Side chains at the interface of a nanobody and a cupin domain

The target was a ChrR-like cupin domain-containing protein, possibly a single domain of it. Its binding site consisted mainly of loops, with a short helix and several strand residues.

Target sequence: MSGRDKPELEFHRPSGAWQAPEGAAPGVREQTLAADGSGAHRTALVRWEPGTDTSGSGVVRHDFWEEVYLIEGDMRDLTLGRTFSQGEYACRPPGMPHGPWISDHGVTMLVITYPAADGG

Starting nanobody (VHH) sequence: QVQLVESGGGMVQPGGSLRLSCAASGFTFSSSYMSWVRRAPGKGPEWVSSIDPDGGETLYADSVKGRFTISRDNAKNTLYLQMNSLKPEDTALYYCAKNDPSSPYGSIDWGQGTQVTVSS

Residues are numbered sequentially along each chain, not by an antibody scheme. Every structure and effect described here was computed rather than measured.

In the starting model, the binder's framework residues Pro45, Trp47 and Trp110 lay against the target's Gly56 to Val59 stretch. CDR1 and CDR2 met target Val59 and Arg61, while CDR3 reached His62 to Phe64 and a patch around Ala24. Each variant was compared with its parent, the best design up to that point.

The first variant combined P101M and S107L in CDR3, and there was reason to expect weaker binding. Binder Pro101 had rested against target His62 and Asp63, with a backbone hydrogen bond to the latter, while Ser107 had only grazed target Glu22 and Gly23. The variant could not be placed reliably on the target, and neither mutation could be blamed alone.

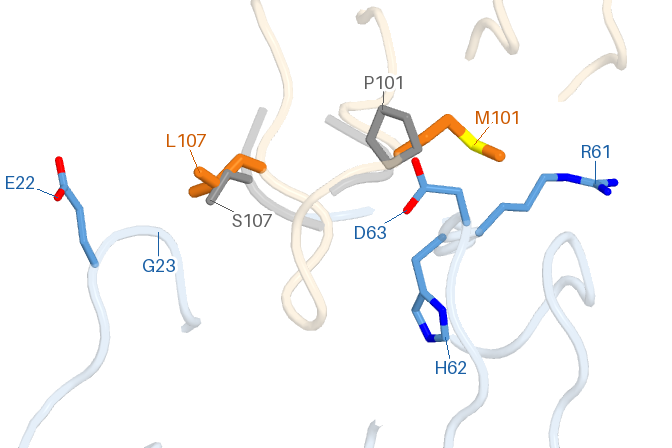
P101M and S107L near target Glu22, Gly23, His62 and Asp63, with old side chains gray, new ones orange and target residues blue. In every panel, a dashed line is a polar contact in that particular model; the text counts only contacts that most of the models share.

Put simply, Y33L in CDR1 was predicted to make the binder stick far more tightly. Tyrosine had touched target Arg61, whereas leucine touched both Val59 and Arg61. That arginine also gained a salt bridge with binder Asp52, and its backbone a hydrogen bond with binder Asn99. The smaller side chain probably let these partners settle together. Y33L was carried forward.

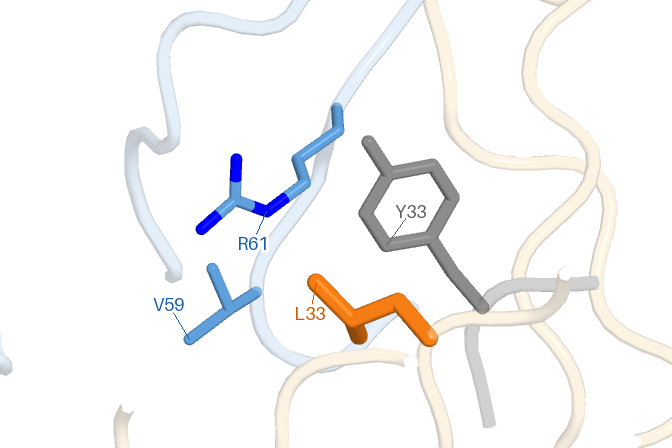
Y33L beside target Val59 and Arg61.

Set against this new parent, the P101R variant was predicted to bind more weakly. Arginine kept the backbone hydrogen bond to target Asp63 and added a salt bridge to it, but brought positive charge close to target Arg61. That repulsion, or the loss of proline's rigidity, may have outweighed the new pairing.

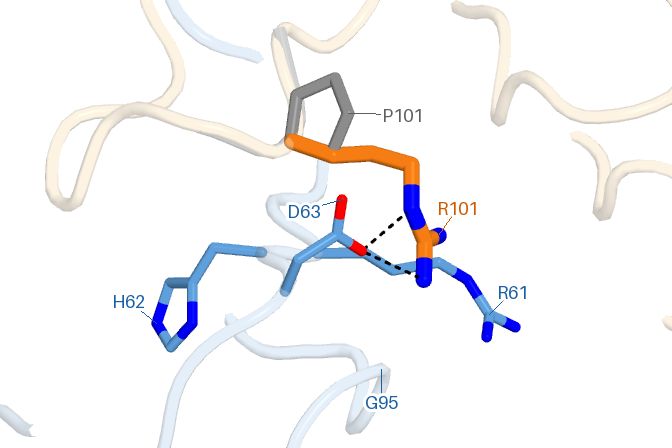
P101R with target Arg61, His62 and Asp63.

When L33F was put into the binder, computed affinity fell sharply. Phenylalanine still touched target Val59 and Arg61, but hydrogen bonds from binder Trp47 to target Ser55 and from binder Trp110 to target Gly56 disappeared. Like tyrosine, it seemed too bulky here, perhaps shifting the binder enough to disturb the framework contacts.

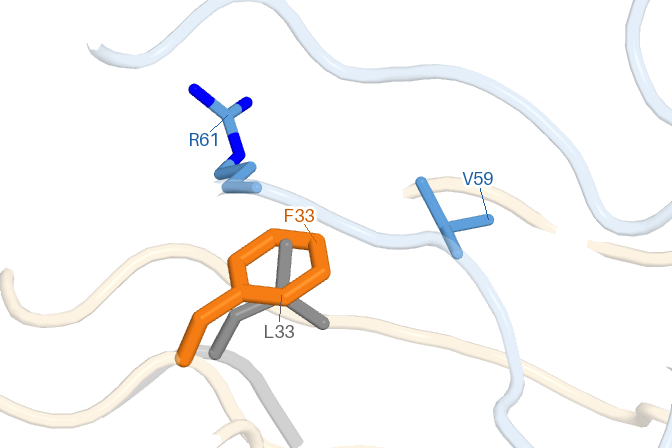
L33F beside target Val59 and Arg61.

S107A, placed in the parent, left predicted binding about where it was. Serine had skimmed target Glu22 and Gly23; alanine lay against target Ser57 and shared a backbone hydrogen bond with it. Meanwhile binder Ile108 lost its contact with Ser57, and binder Tyr105 traded target Val28 for Gly23. Gains and losses apparently cancelled, and serine stayed.

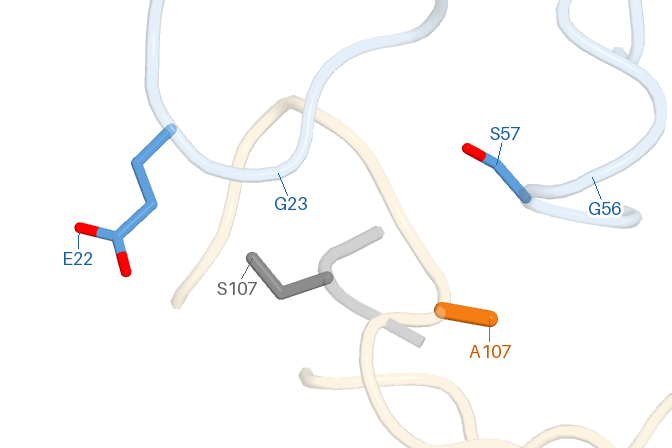
S107A with target Glu22, Gly23, Gly56 and Ser57.

Once G106Y was made in CDR3, the modelled grip was far looser than the parent's. Glycine had just brushed target Val60, and tyrosine leaned on target Ser57. Binder Asn99 and Ser103 gained contacts, but binder Trp47, Pro104 and Tyr105 lost interactions with target Ser55, Phe64 and Val28, respectively. Making room for the ring probably rearranged the loop.

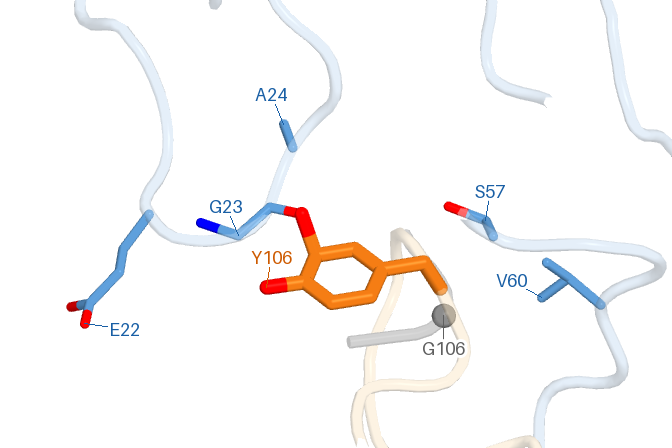
G106Y with target Gly23, Ala24, Ser57 and Val60.

With P101V and G106D together, there was reason to expect much weaker binding. The parent's Pro101 had bonded to the backbone of target Asp63, and its Gly106 had sat near target Val60. No dependable arrangement emerged for the variant, so contacts could not explain the loss, although replacing both a proline and a glycine could well reshape a loop.

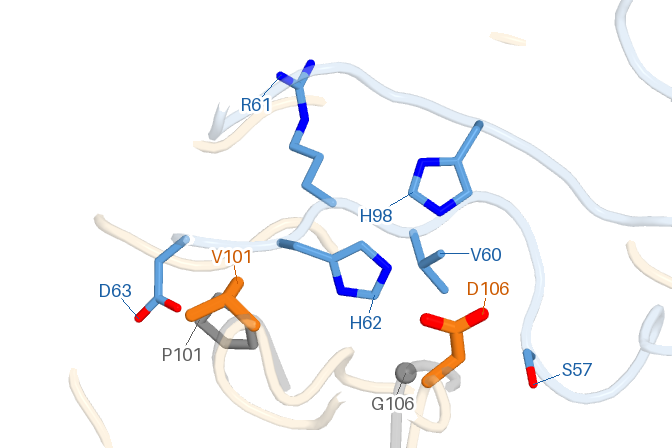
P101V and G106D with target Ser57, Val60, His62 and Asp63.

P53D in CDR2, simply put, made the binder stick more tightly in the prediction. Proline had made no lasting contact, and aspartate came just within reach of target Arg61. A negative charge near that arginine plausibly helped, though so faint a contact left the cause uncertain. P53D joined Y33L in the parent.

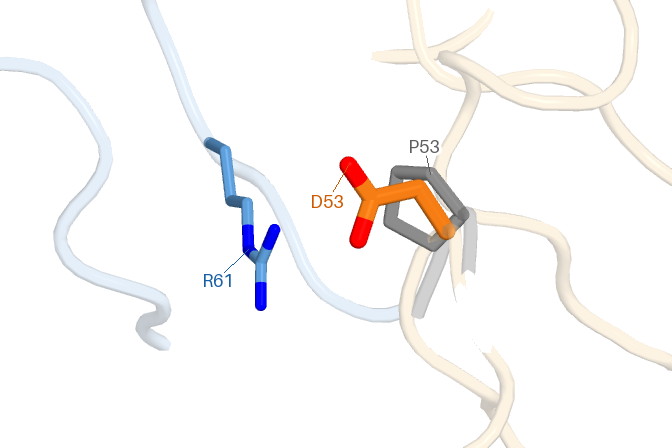
P53D near target Arg61.

Between the S107Q variant and the updated parent, the variant was the weaker predicted binder. Serine had no consistent partner in this parent, and glutamine only brushed target Glu22 and Gly23. These contacts did not account for the decline.

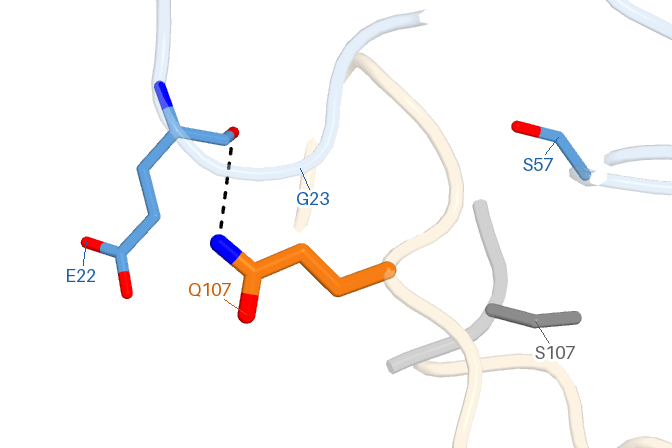
S107Q with target Glu22, Gly23 and Ser57.

When P101I went into the binder, expected affinity fell. Isoleucine preserved proline's packing and backbone hydrogen bond with target Asp63, and also touched His62. With the contacts intact, the likelier cost was losing the ring that restrained the CDR3 backbone.

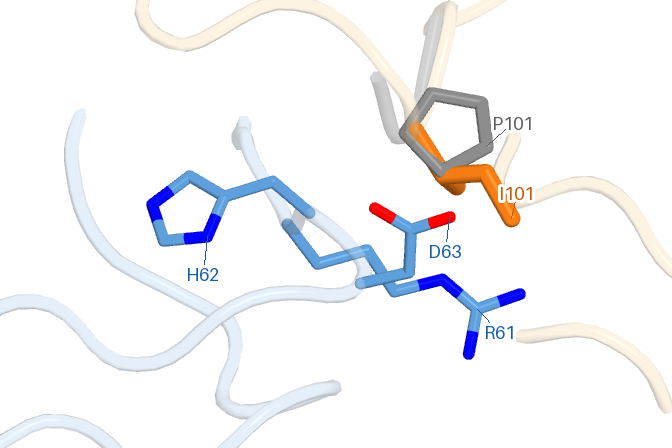
P101I with target Arg61, His62 and Asp63.

D100N and I108V, placed together in CDR3, shifted predicted binding favorably. Binder residue 100 remained at the fringe of target Arg61, while Val108 rested on target Ser57, which isoleucine had not steadily touched in this parent. Binder Trp47 and Tyr105 lost backbone hydrogen bonds to target Ser55 and Ser57, and binder Pro104 eased away from target Phe64. Better fit of the valine or removal of the charge might have helped, but neither was tested alone. Both mutations were carried forward.

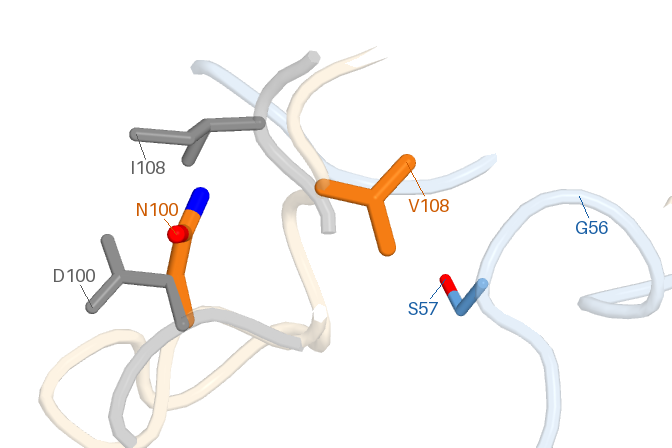
I108V and D100N, with target Gly56 and Ser57.

Once S32Y in CDR1 and S107K in CDR3 were made, the binder was expected to grip about as tightly as the parent. Binder residue 32 lost its marginal contact with target Arg61. Lys107 kept serine's contact with target Gly23 and added a salt bridge to Glu22. Such bridges often yield little when water competes for the charges, though the mutations might also have offset each other. Neither was kept.

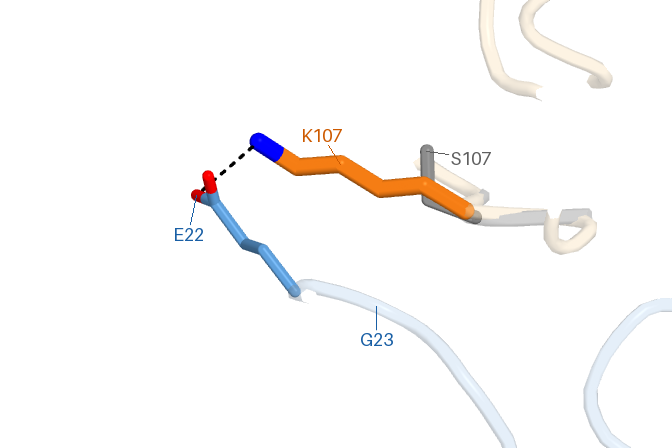
S107K beside target Glu22 and Gly23.

There was reason to expect that T58K in CDR2 made binding neither stronger nor weaker. Neither threonine nor lysine held any regular contact with the target, which likely explained the indifference. The parent stood.

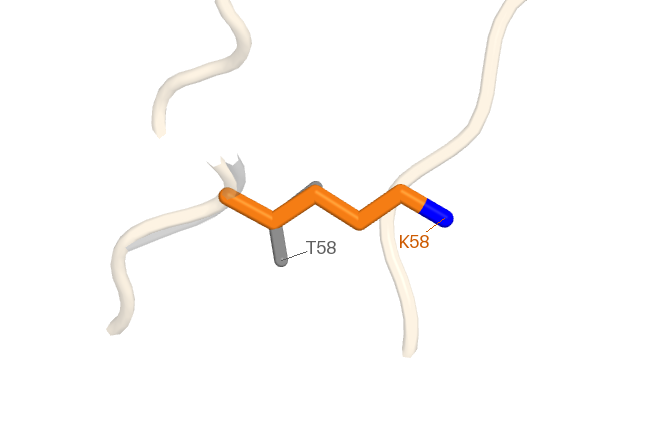
T58K, with no target residue near enough to draw.

Put simply, S107A, tried again in the current parent, left the binder predicted to stick much as before. Alanine lay against target Gly23 just as serine had, suggesting that the hydroxyl contributed little. Serine was again retained.

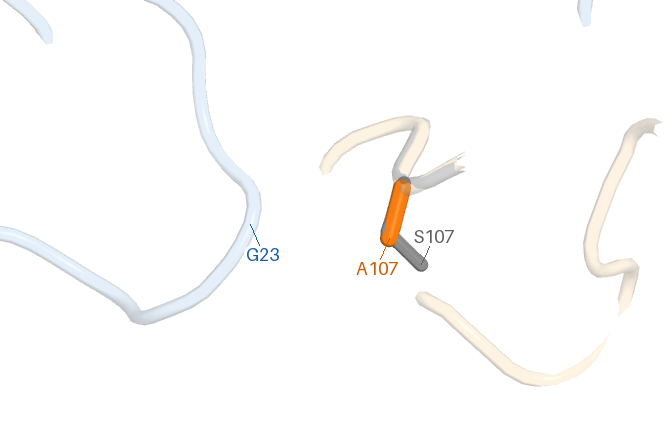
S107A beside target Gly23.

Compared with the parent, a variant carrying G106Y and S107Q bound more weakly in the model. Tyr106 kept glycine's backbone hydrogen bond to target Ser57, pressed against target Thr54, Ser57, Val60, His98 and Trp101, and hydrogen-bonded to the last two. Gln107 stayed on target Gly23 and bonded to the backbone of Glu22, while binder Leu59 lost target Thr79. Each mutation had already fared poorly alone, and the added contacts may have come at the price of loop strain.

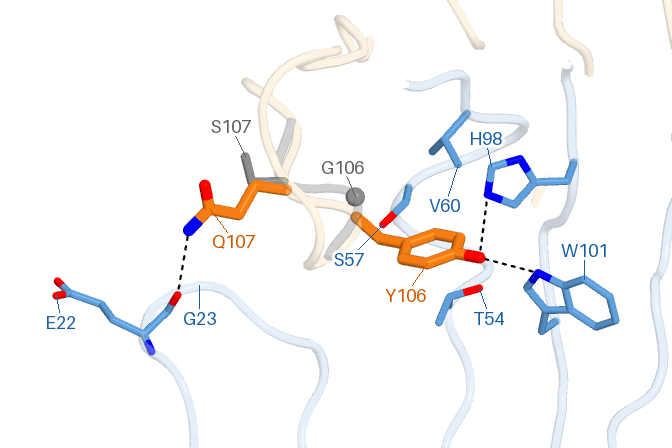
G106Y and S107Q with target Glu22, Gly23, Thr54, Ser57, Val60, His98 and Trp101.

When P101N was introduced, computed affinity fell steeply. Asparagine retained the backbone hydrogen bond to target Asp63 but lost proline's packing against His62 and Asp63. Binder Ser103 also lost its backbone hydrogen bond to target His62, although binder Pro104 regained target Phe64. A flexible, polar residue apparently supplied neither proline's shape nor its nonpolar surface.

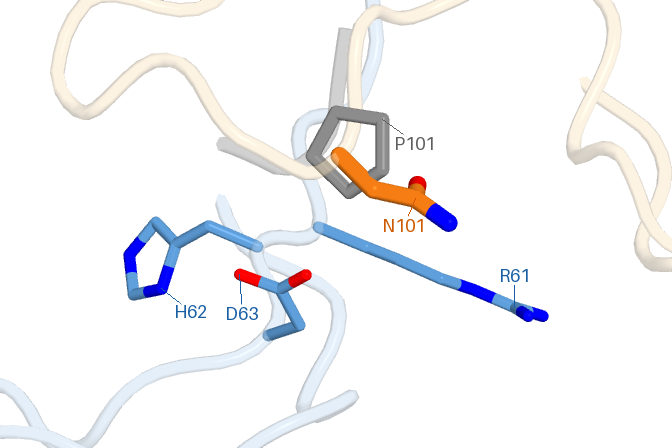
P101N with target Arg61, His62 and Asp63.

P104G and Y105F, placed in the parent's CDR3, shifted predicted binding unfavorably. Binder residue 104 stayed in glancing contact with target His62, Phe64 and Glu66. Phe105 kept target Pro21 and Ala24 but lost tyrosine's contacts with Val28, Glu30 and Val46, including the hydrogen bond to Glu30. The missing hydroxyl was a plausible cause, though glycine could also have loosened the loop.

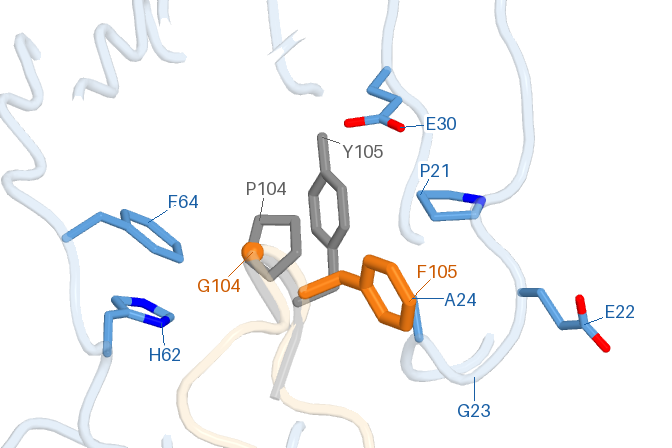
P104G and Y105F with target Pro21, Ala24, Glu30, His62 and Phe64.

The best design overall carried Y33L, P53D, D100N and I108V. It was predicted to bind far better than the start, with a confidently modelled interface.

Final sequence: QVQLVESGGGMVQPGGSLRLSCAASGFTFSSSLMSWVRRAPGKGPEWVSSIDDDGGETLYADSVKGRFTISRDNAKNTLYLQMNSLKPEDTALYYCAKNNPSSPYGSVDWGQGTQVTVSS

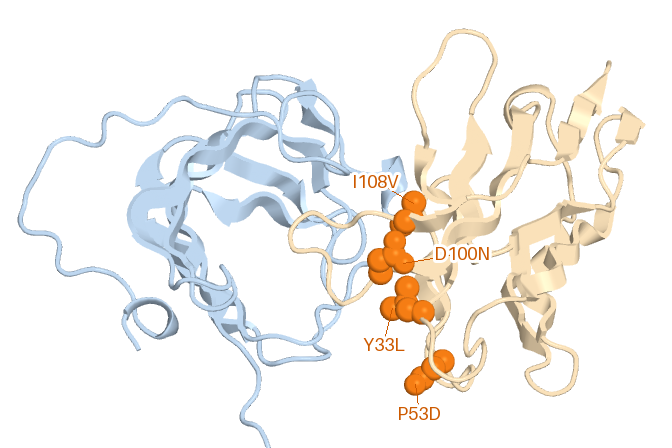
The final complex, with the target pale blue, the binder pale orange and side chains that differ from the start as orange spheres.

Taken together, the predictions favored leucine over an aromatic ring at binder position 33, against target Val59 and Arg61, and aspartate at 53, near that arginine. In CDR3 they favored proline at 101, against target His62 and Asp63, and glycine at 106, beside target Ser57. Binder Asn100 and Val108 were supported only as a pair, as were Pro104 and Tyr105, the tyrosine bonding to target Glu30. Binder Val37, Pro45, Trp47, Leu59 and Trp110 provided a largely nonpolar surface around target Gly56 and Val59, but were never varied. Binder position 58 tolerated lysine, and 107 tolerated alanine but not glutamine. Above all, the predictions argued against adding a ring at binder positions 33 or 106 or replacing Pro101, even where the new side chain offered extra contacts.